A phenylalanine set in a glycine-rich loop is the most distinctive residue of this site on a DUF2267 domain-containing protein from Hyphomicrobiales. Beside it lies a largely nonpolar helical surface. The binder is a nanobody, numbered sequentially rather than by an antibody scheme. All structures and binding effects are computed, not measured.

Target: MQDVLNRIAAETGLTPEKAMEAVGHILNYMKNEATDPAVETMIAETPGAEAAMASAGGGGMMGSVMGAFGGGIMALGAKLMGMGLDMGQIRMIATELVTYAKANAGAETVDRVIATTPGLSQFA

Starting nanobody: EVQLVESGGGLVRAGGSLRLSCAASLRTSDDVILGMGWFRQDPGKEREFVAAIYLLFEYTSYPDSVKGRFTISKDNARNAVYLQMNNLKPEDTAVYYCAVATYNRRSGEPPLYWGQGTQVTVSS

Computed backbone of the complex, before any changes:
Amino acid sequence: MQDVLNRIAAETGLTPEKAMEAVGHILNYMKNEATDPAVETMIAETPGAEAAMASAGGGGMMGSVMGAFGGGIMALGAKLMGMGLDMGQIRMIATELVTYAKANAGAETVDRVIATTPGLSQFA
Amino acid sequence: EVQLVESGGGLVRAGGSLRLSCAASLRTSDDVILGMGWFRQDPGKEREFVAAIYLLFEYTSYPDSVKGRFTISKDNARNAVYLQMNNLKPEDTAVYYCAVATYNRRSGEPPLYWGQGTQVTVSS
Repeated sequence: MQDVLNRIAAETGLTPEKAMEAVGHILNYMKNEATDPAVETMIAETPGAEAAMASAGGGGMMGSVMGAFGGGIMALGAKLMGMGLDMGQIRMIATELVTYAKANAGAETVDRVIATTPGLSQFA
Repeated sequence: EVQLVESGGGLVRAGGSLRLSCAASLRTSDDVILGMGWFRQDPGKEREFVAAIYLLFEYTSYPDSVKGRFTISKDNARNAVYLQMNNLKPEDTAVYYCAVATYNRRSGEPPLYWGQGTQVTVSS
């Protein structure tokens, strides 16, 4: 995963540590929102995924707005923008993560995860 | 700080169509729109979710009661959202509220802003 984090850091201006947090936020979103249990397999078989999720921590100070607007994707957006990222950078990070996860956990597993995670089907 | 201007409500016969509009005015460059949507409310009842578009990954969401009949869309140049309502039924009669969720880099919590509402009445 370190090569992915270094590439993200170079393209976004984040430190590698902050790039790891950004990846962790996306992985936590996938774990919480995916409706296919393949998400657990993807996390287990993607080197560095659990460390990245742990580095992102449990969460932000998100209010009830999350429930009113389908919550999870709004919370993800707020967390990542709070790190200084724009929407294009966030999409680039998601693309890098999906590519890395496919190389390690297999395209079929990852495709099931993104097909069942709100907003991520574009990355199949 | 965001101001919302809603329009497009009115009276229509069952089977007809209406198009609601909502334009958001951002007061500062520190505010970023994360999502826009529509809710509706019958007198004496809680607001019901109708449609949302999430700008992170451009995902749209609808409840089953309106899927296939209502379409949310956006105009990025105007910071506006539209709700196309087709095949309207008497049970669609309600006050329709525009809602906007933003991220403010200073507060860290995404505030939710509501319009004043526009009446939609569907006669049989």

Each candidate is made from, and compared with, the template, the best design so far. Mutated positions belong to the binder, and the residues they contact belong to the target.

## Candidate 1

E58D shortens a CDR2 side chain that grazes target R91. Relative to the starting design, it is predicted to favor complex formation and enters the template. D58 also only grazes R91, but binder Y59 gains contact with I73, suggesting a small adjustment of the loop.

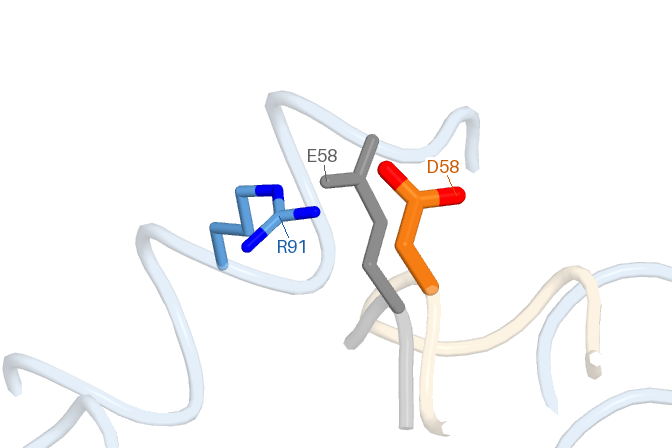
E58D beside target R91, with the old side chain gray, the new one orange and target residues blue. Only one of the repeated predictions is pictured each time, with dashes for its possible hydrogen bonds; some don't hold up in repeat predictions, and the text doesn't count them.

## Candidate 2

L34F enlarges a CDR1 residue lying against M74, G77 and A78. F57L shrinks a CDR2 residue that contacts I90, R91, G119, L120 and F123 and hydrogen-bonds to Q122 through its backbone. The predicted consequence is a large loss, and the template stands. No reliable pose emerges; crowding at 34 or underfilling at 57 could be responsible.

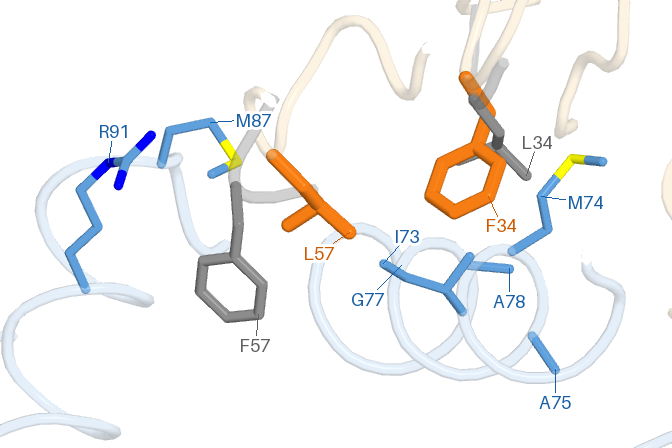
L34F and F57L, overlaid on the template pose, near target M74, A78 and R91.

## Candidate 3

Y103F, G108K and L112E alter CDR3, where Y103 touches A78 and G82, G108 has no stable partner, and L112 touches M66 and F69. The variant shows better predicted binding and becomes the template.

F103 adds M81, K108 hydrogen-bonds to the G82 backbone, and E112 trades its contacts for G67 and a hydrogen bond to the A68 backbone. Binder F39 and W114 gain A68, while binder Y54 loses G70. Polar side chains plausibly suit this exposed main chain, though no mutation can be credited individually.

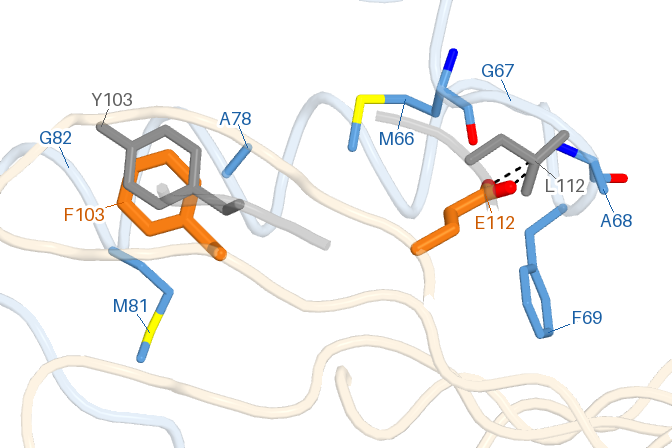
Y103F and L112E with target M66 to F69, A78, M81 and G82.

## Candidate 4

F57L alone replaces the ring nestled among I90, A94, G119, L120 and F123. The interface is expected to become much weaker, so F57 stays. The model finds no dependable pose. Leucine probably cannot fill this nonpolar pocket, which could also account for candidate 2.

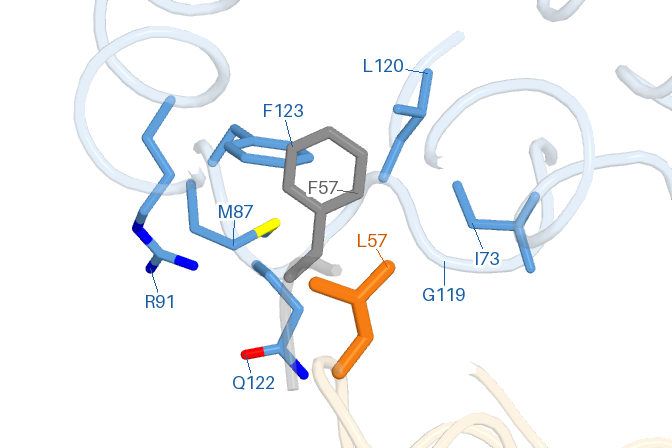
F57L near target G119, L120, Q122 and F123.

## Candidate 5

G35Q adds a side chain where glycine skims F69 and M74, and F103V removes the ring resting on A78, M81 and G82. The pair strongly disfavors modelled complex formation and is dropped. No pose is convincing. Glutamine may be too large and polar here, or valine too short.

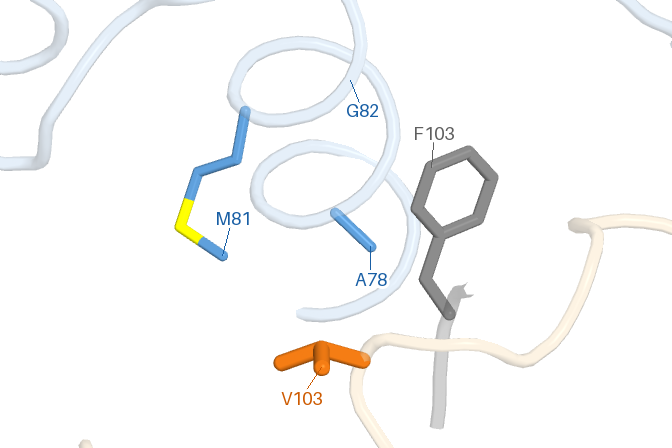
F103V with target A78, M81 and G82.

## Candidate 6

Y59R exchanges a CDR2 ring that lies against I73, P118 and G119. The computed result is a large loss, and Y59 is kept. The complex has no well-defined pose, presumably because a flexible cation substitutes poorly for an aromatic face on this nonpolar patch.

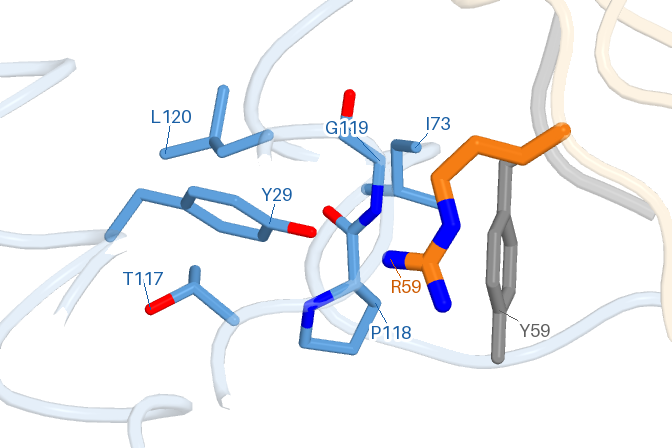
Y59R, overlaid on the template pose, near target I73, P118 and G119.

## Candidate 7

M36Q, Y54D and L56W are combined. M36 brushes F69; Y54 contacts F69, I73 and M74 and hydrogen-bonds to the F69 backbone; L56 sits among I73, L76, M87 and I90. The variant shows far poorer predicted binding and is discarded. Its placement is uncertain, and either buried charge at 54 or excess bulk at 56 might explain this.

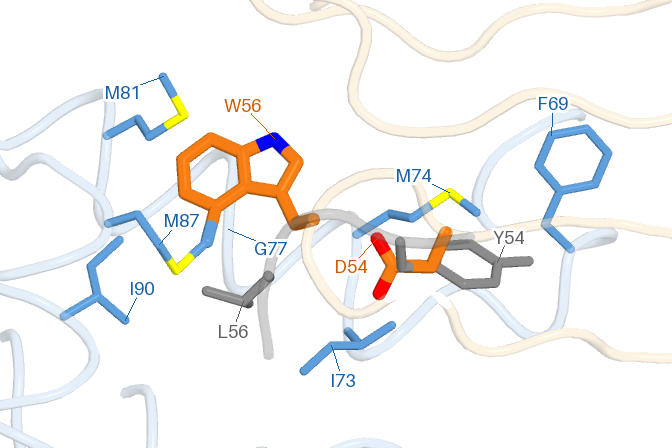
Y54D and L56W near target F69, I73, M74, M87 and I90.

## Candidate 8

Y54F removes the hydroxyl from the residue bonded to the F69 backbone, L56D puts charge among I73, L76, M87 and I90, and F103W enlarges the ring on A78, M81 and G82. The interface is expected to weaken greatly, and the template is retained. No credible pose remains. Burying aspartate is likely costly, but the mutations are not separated.

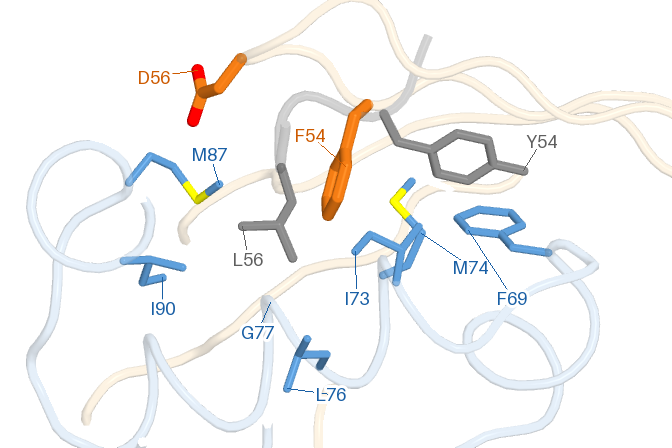
Y54F and L56D near target F69, I73, L76, M87 and I90.

## Candidate 9

V32A trims a contact with M81, D58E lengthens a residue now salt-bridged to R91, and R105P replaces a hydrogen-bond donor to the M81 and L85 backbones. Predicted complex formation is essentially unaffected, and the template stays.

A32 and E58 only graze their partners, P105 makes no lasting contact, and binder K108 loses its bond to G82. Binder L34 gains M81 and binder P110 gains M74, which may compensate.

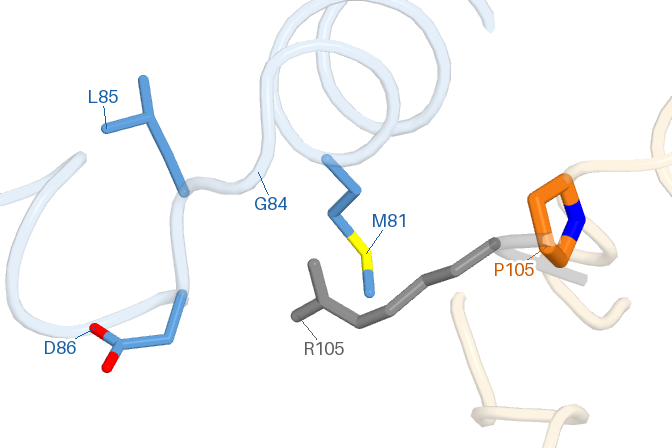
R105P with target M81, G84, L85 and D86.

## Candidate 10

G35A adds a methyl group where glycine skims F69 and M74, while A101G removes one that contacts the same pair. The predicted effect is a gain, and both are adopted. A35 now rests on both residues, G101 hardly reaches them, and binder L34 loses A78. Moving the methyl from CDR3 to CDR1 may improve the fit around F69.

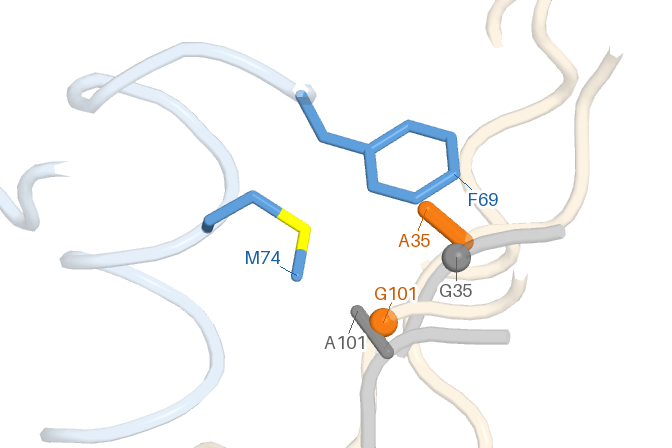
G35A and A101G with target F69 and M74.

## Candidate 11

K108S shortens the side chain that hydrogen-bonds to the G82 backbone. The variant shows much poorer computed binding, so K108 remains. No reliable pose is found. Serine probably cannot reach G82, but this is an incomplete explanation, since candidate 9 loses that bond without apparent cost.

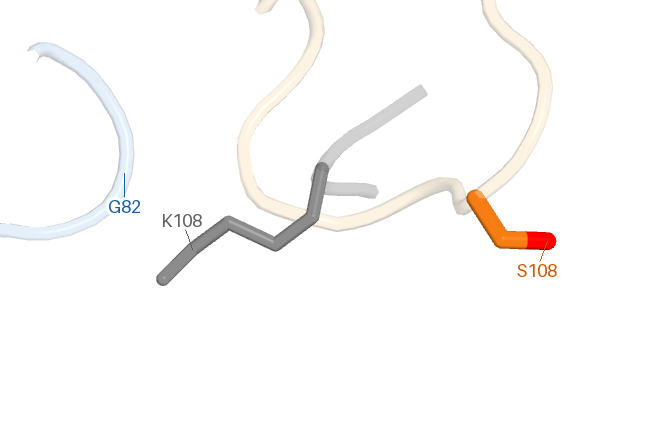
K108S, overlaid on the template pose, beside target G82.

## Candidate 12

L55Y changes a residue that brushes M87 and R91, and P110V one that brushes V65. The interface is predicted to become stronger, and both join the template. Y55 only skims M87, whereas V110 settles against V65 and binder E112 gains F69. Closer nonpolar packing by CDR3 is a plausible cause, though neither mutation is tested alone.

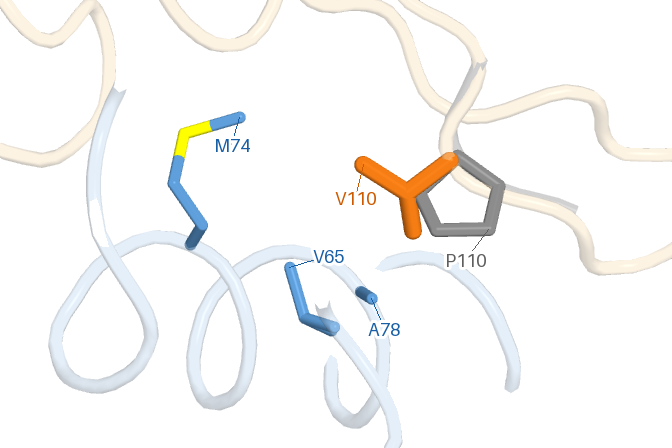
P110V with target V65, M74 and A78.

## Candidate 13

Y54E and F103S replace the rings on F69, I73 and M74 and on A78, M81 and G82. E112V replaces the residue lying along G67 to F69 and bonded to the A68 backbone. Together they strongly disfavor predicted complex formation and are not kept.

E54 retains only I73, S103 grazes M81, and V112 shifts to M66. Binder L56 loses I73 and binder F57 loses I90. New hydrogen bonds from the CDR2 backbone to R91 apparently cannot offset the lost packing.

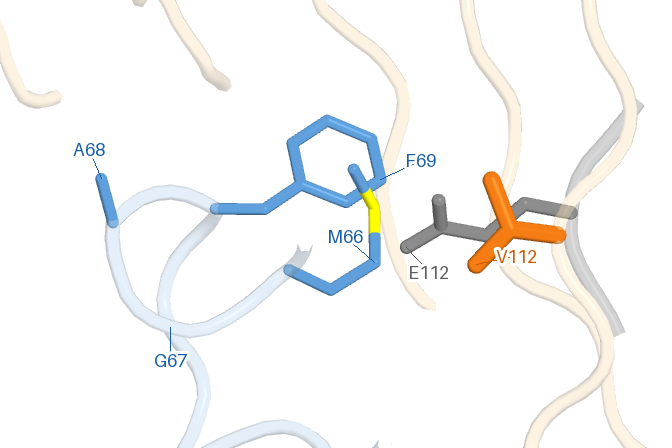
E112V with target M66, G67, A68 and F69.

## Candidate 14

L56Y enlarges the residue among I73, L76, M87 and I90, and Y59H shrinks the ring on I73, P118 and G119. The modelled consequence is a large loss, leaving the template unchanged.

Y56 hydrogen-bonds to the I73 and G77 backbones and, through its own backbone, to R91, but gives up L76 and I90. H59 loses I73, and binder L34, A35 and F57 also shed contacts. Nonpolar fit seems to matter more here than added hydrogen bonds.

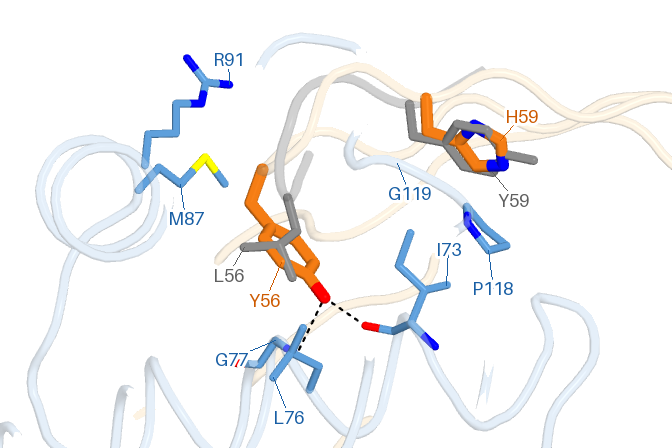
L56Y and Y59H near target I73, G77, M87, P118 and G119.

## Candidate 15

L34K and V100D introduce charges at positions that touch M74 and G77 and graze F69, respectively, while F57L again alters the ring beside L120 and F123. The variant shows far poorer predicted binding and is set aside. Its pose is unresolved. F57L suffices for such a loss in candidate 4, so little can be inferred about the charges.

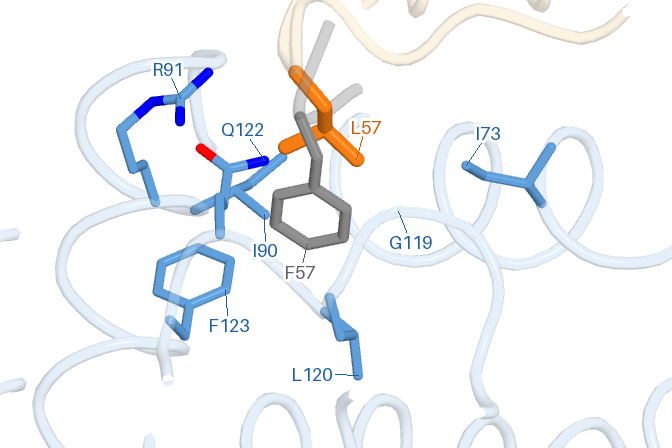
F57L, overlaid on the template pose, near target I90, L120 and F123.

## Candidate 16

L56Q makes the residue beside I73, L76, M87 and I90 polar, V110L enlarges the one on V65, and E112M removes the carboxylate at the A68 backbone. The interface is expected to become much weaker, and none is adopted. The model settles on no pose, perhaps because polar and nonpolar groups are now mismatched at 56 and 112.

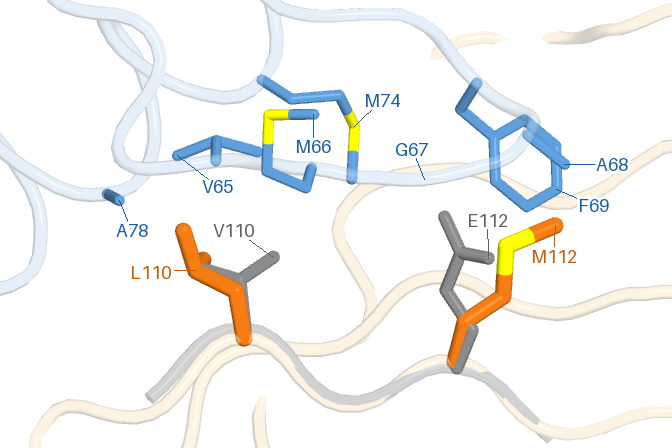
V110L and E112M, overlaid on the template pose, near target V65 to F69.

## Candidate 17

Y55N replaces a ring that skims M87, and L56D charges the position enclosed by I73, L76, M87 and I90. The pair strongly disfavors computed complex formation, and the template stands. No trustworthy pose results. Given the marginal contact at 55, aspartate in the hydrophobic pocket is the likelier cause.

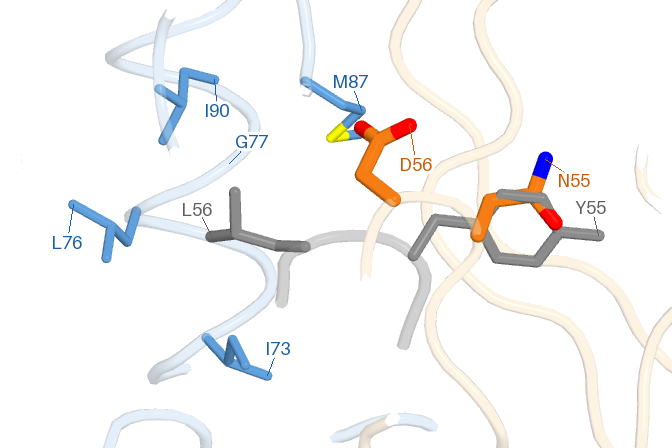
Y55N and L56D, overlaid on the template pose, near target I73, L76, M87 and I90.

## Final design and requirements of the site

Candidate 12 is the best design overall, with a confidently modelled interface and far better predicted binding than the start. It carries G35A, L55Y, E58D, A101G, Y103F, G108K, P110V and L112E.

Final nanobody: EVQLVESGGGLVRAGGSLRLSCAASLRTSDDVILAMGWFRQDPGKEREFVAAIYYLFDYTSYPDSVKGRFTISKDNARNAVYLQMNNLKPEDTAVYYCAVGTFNRRSKEVPEYWGQGTQVTVSS

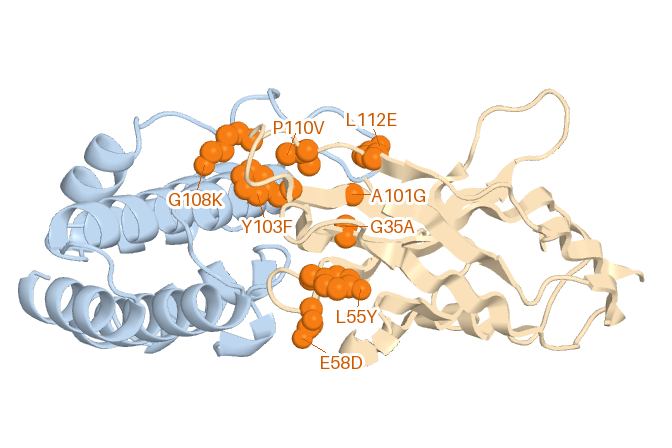
The final complex, with the target pale blue, the binder pale orange and side chains that differ from the start as orange spheres.

The predictions favor a closely fitted hydrophobic core built on CDR2. Single mutations support binder F57 in the pocket by target L120 and F123, and binder Y59 against target P118. Combined mutations suggest keeping Y54 at target F69, L56 among target I73, L76, M87 and I90, and F103 over target A78 and M81. Small residues, A35 with G101, suit the space around target F69 and M74, and V110 suits target V65.

Polar side chains are favored at the rim: K108 at the target G82 backbone, E112 at the A68 backbone and, less decisively, D58 near R91. Binder positions 32 and 105 appear more tolerant. The predictions argue against shrinking the aromatic residues, placing charge or extra bulk in the core, shortening K108 to serine, and trading nonpolar packing for additional hydrogen bonds.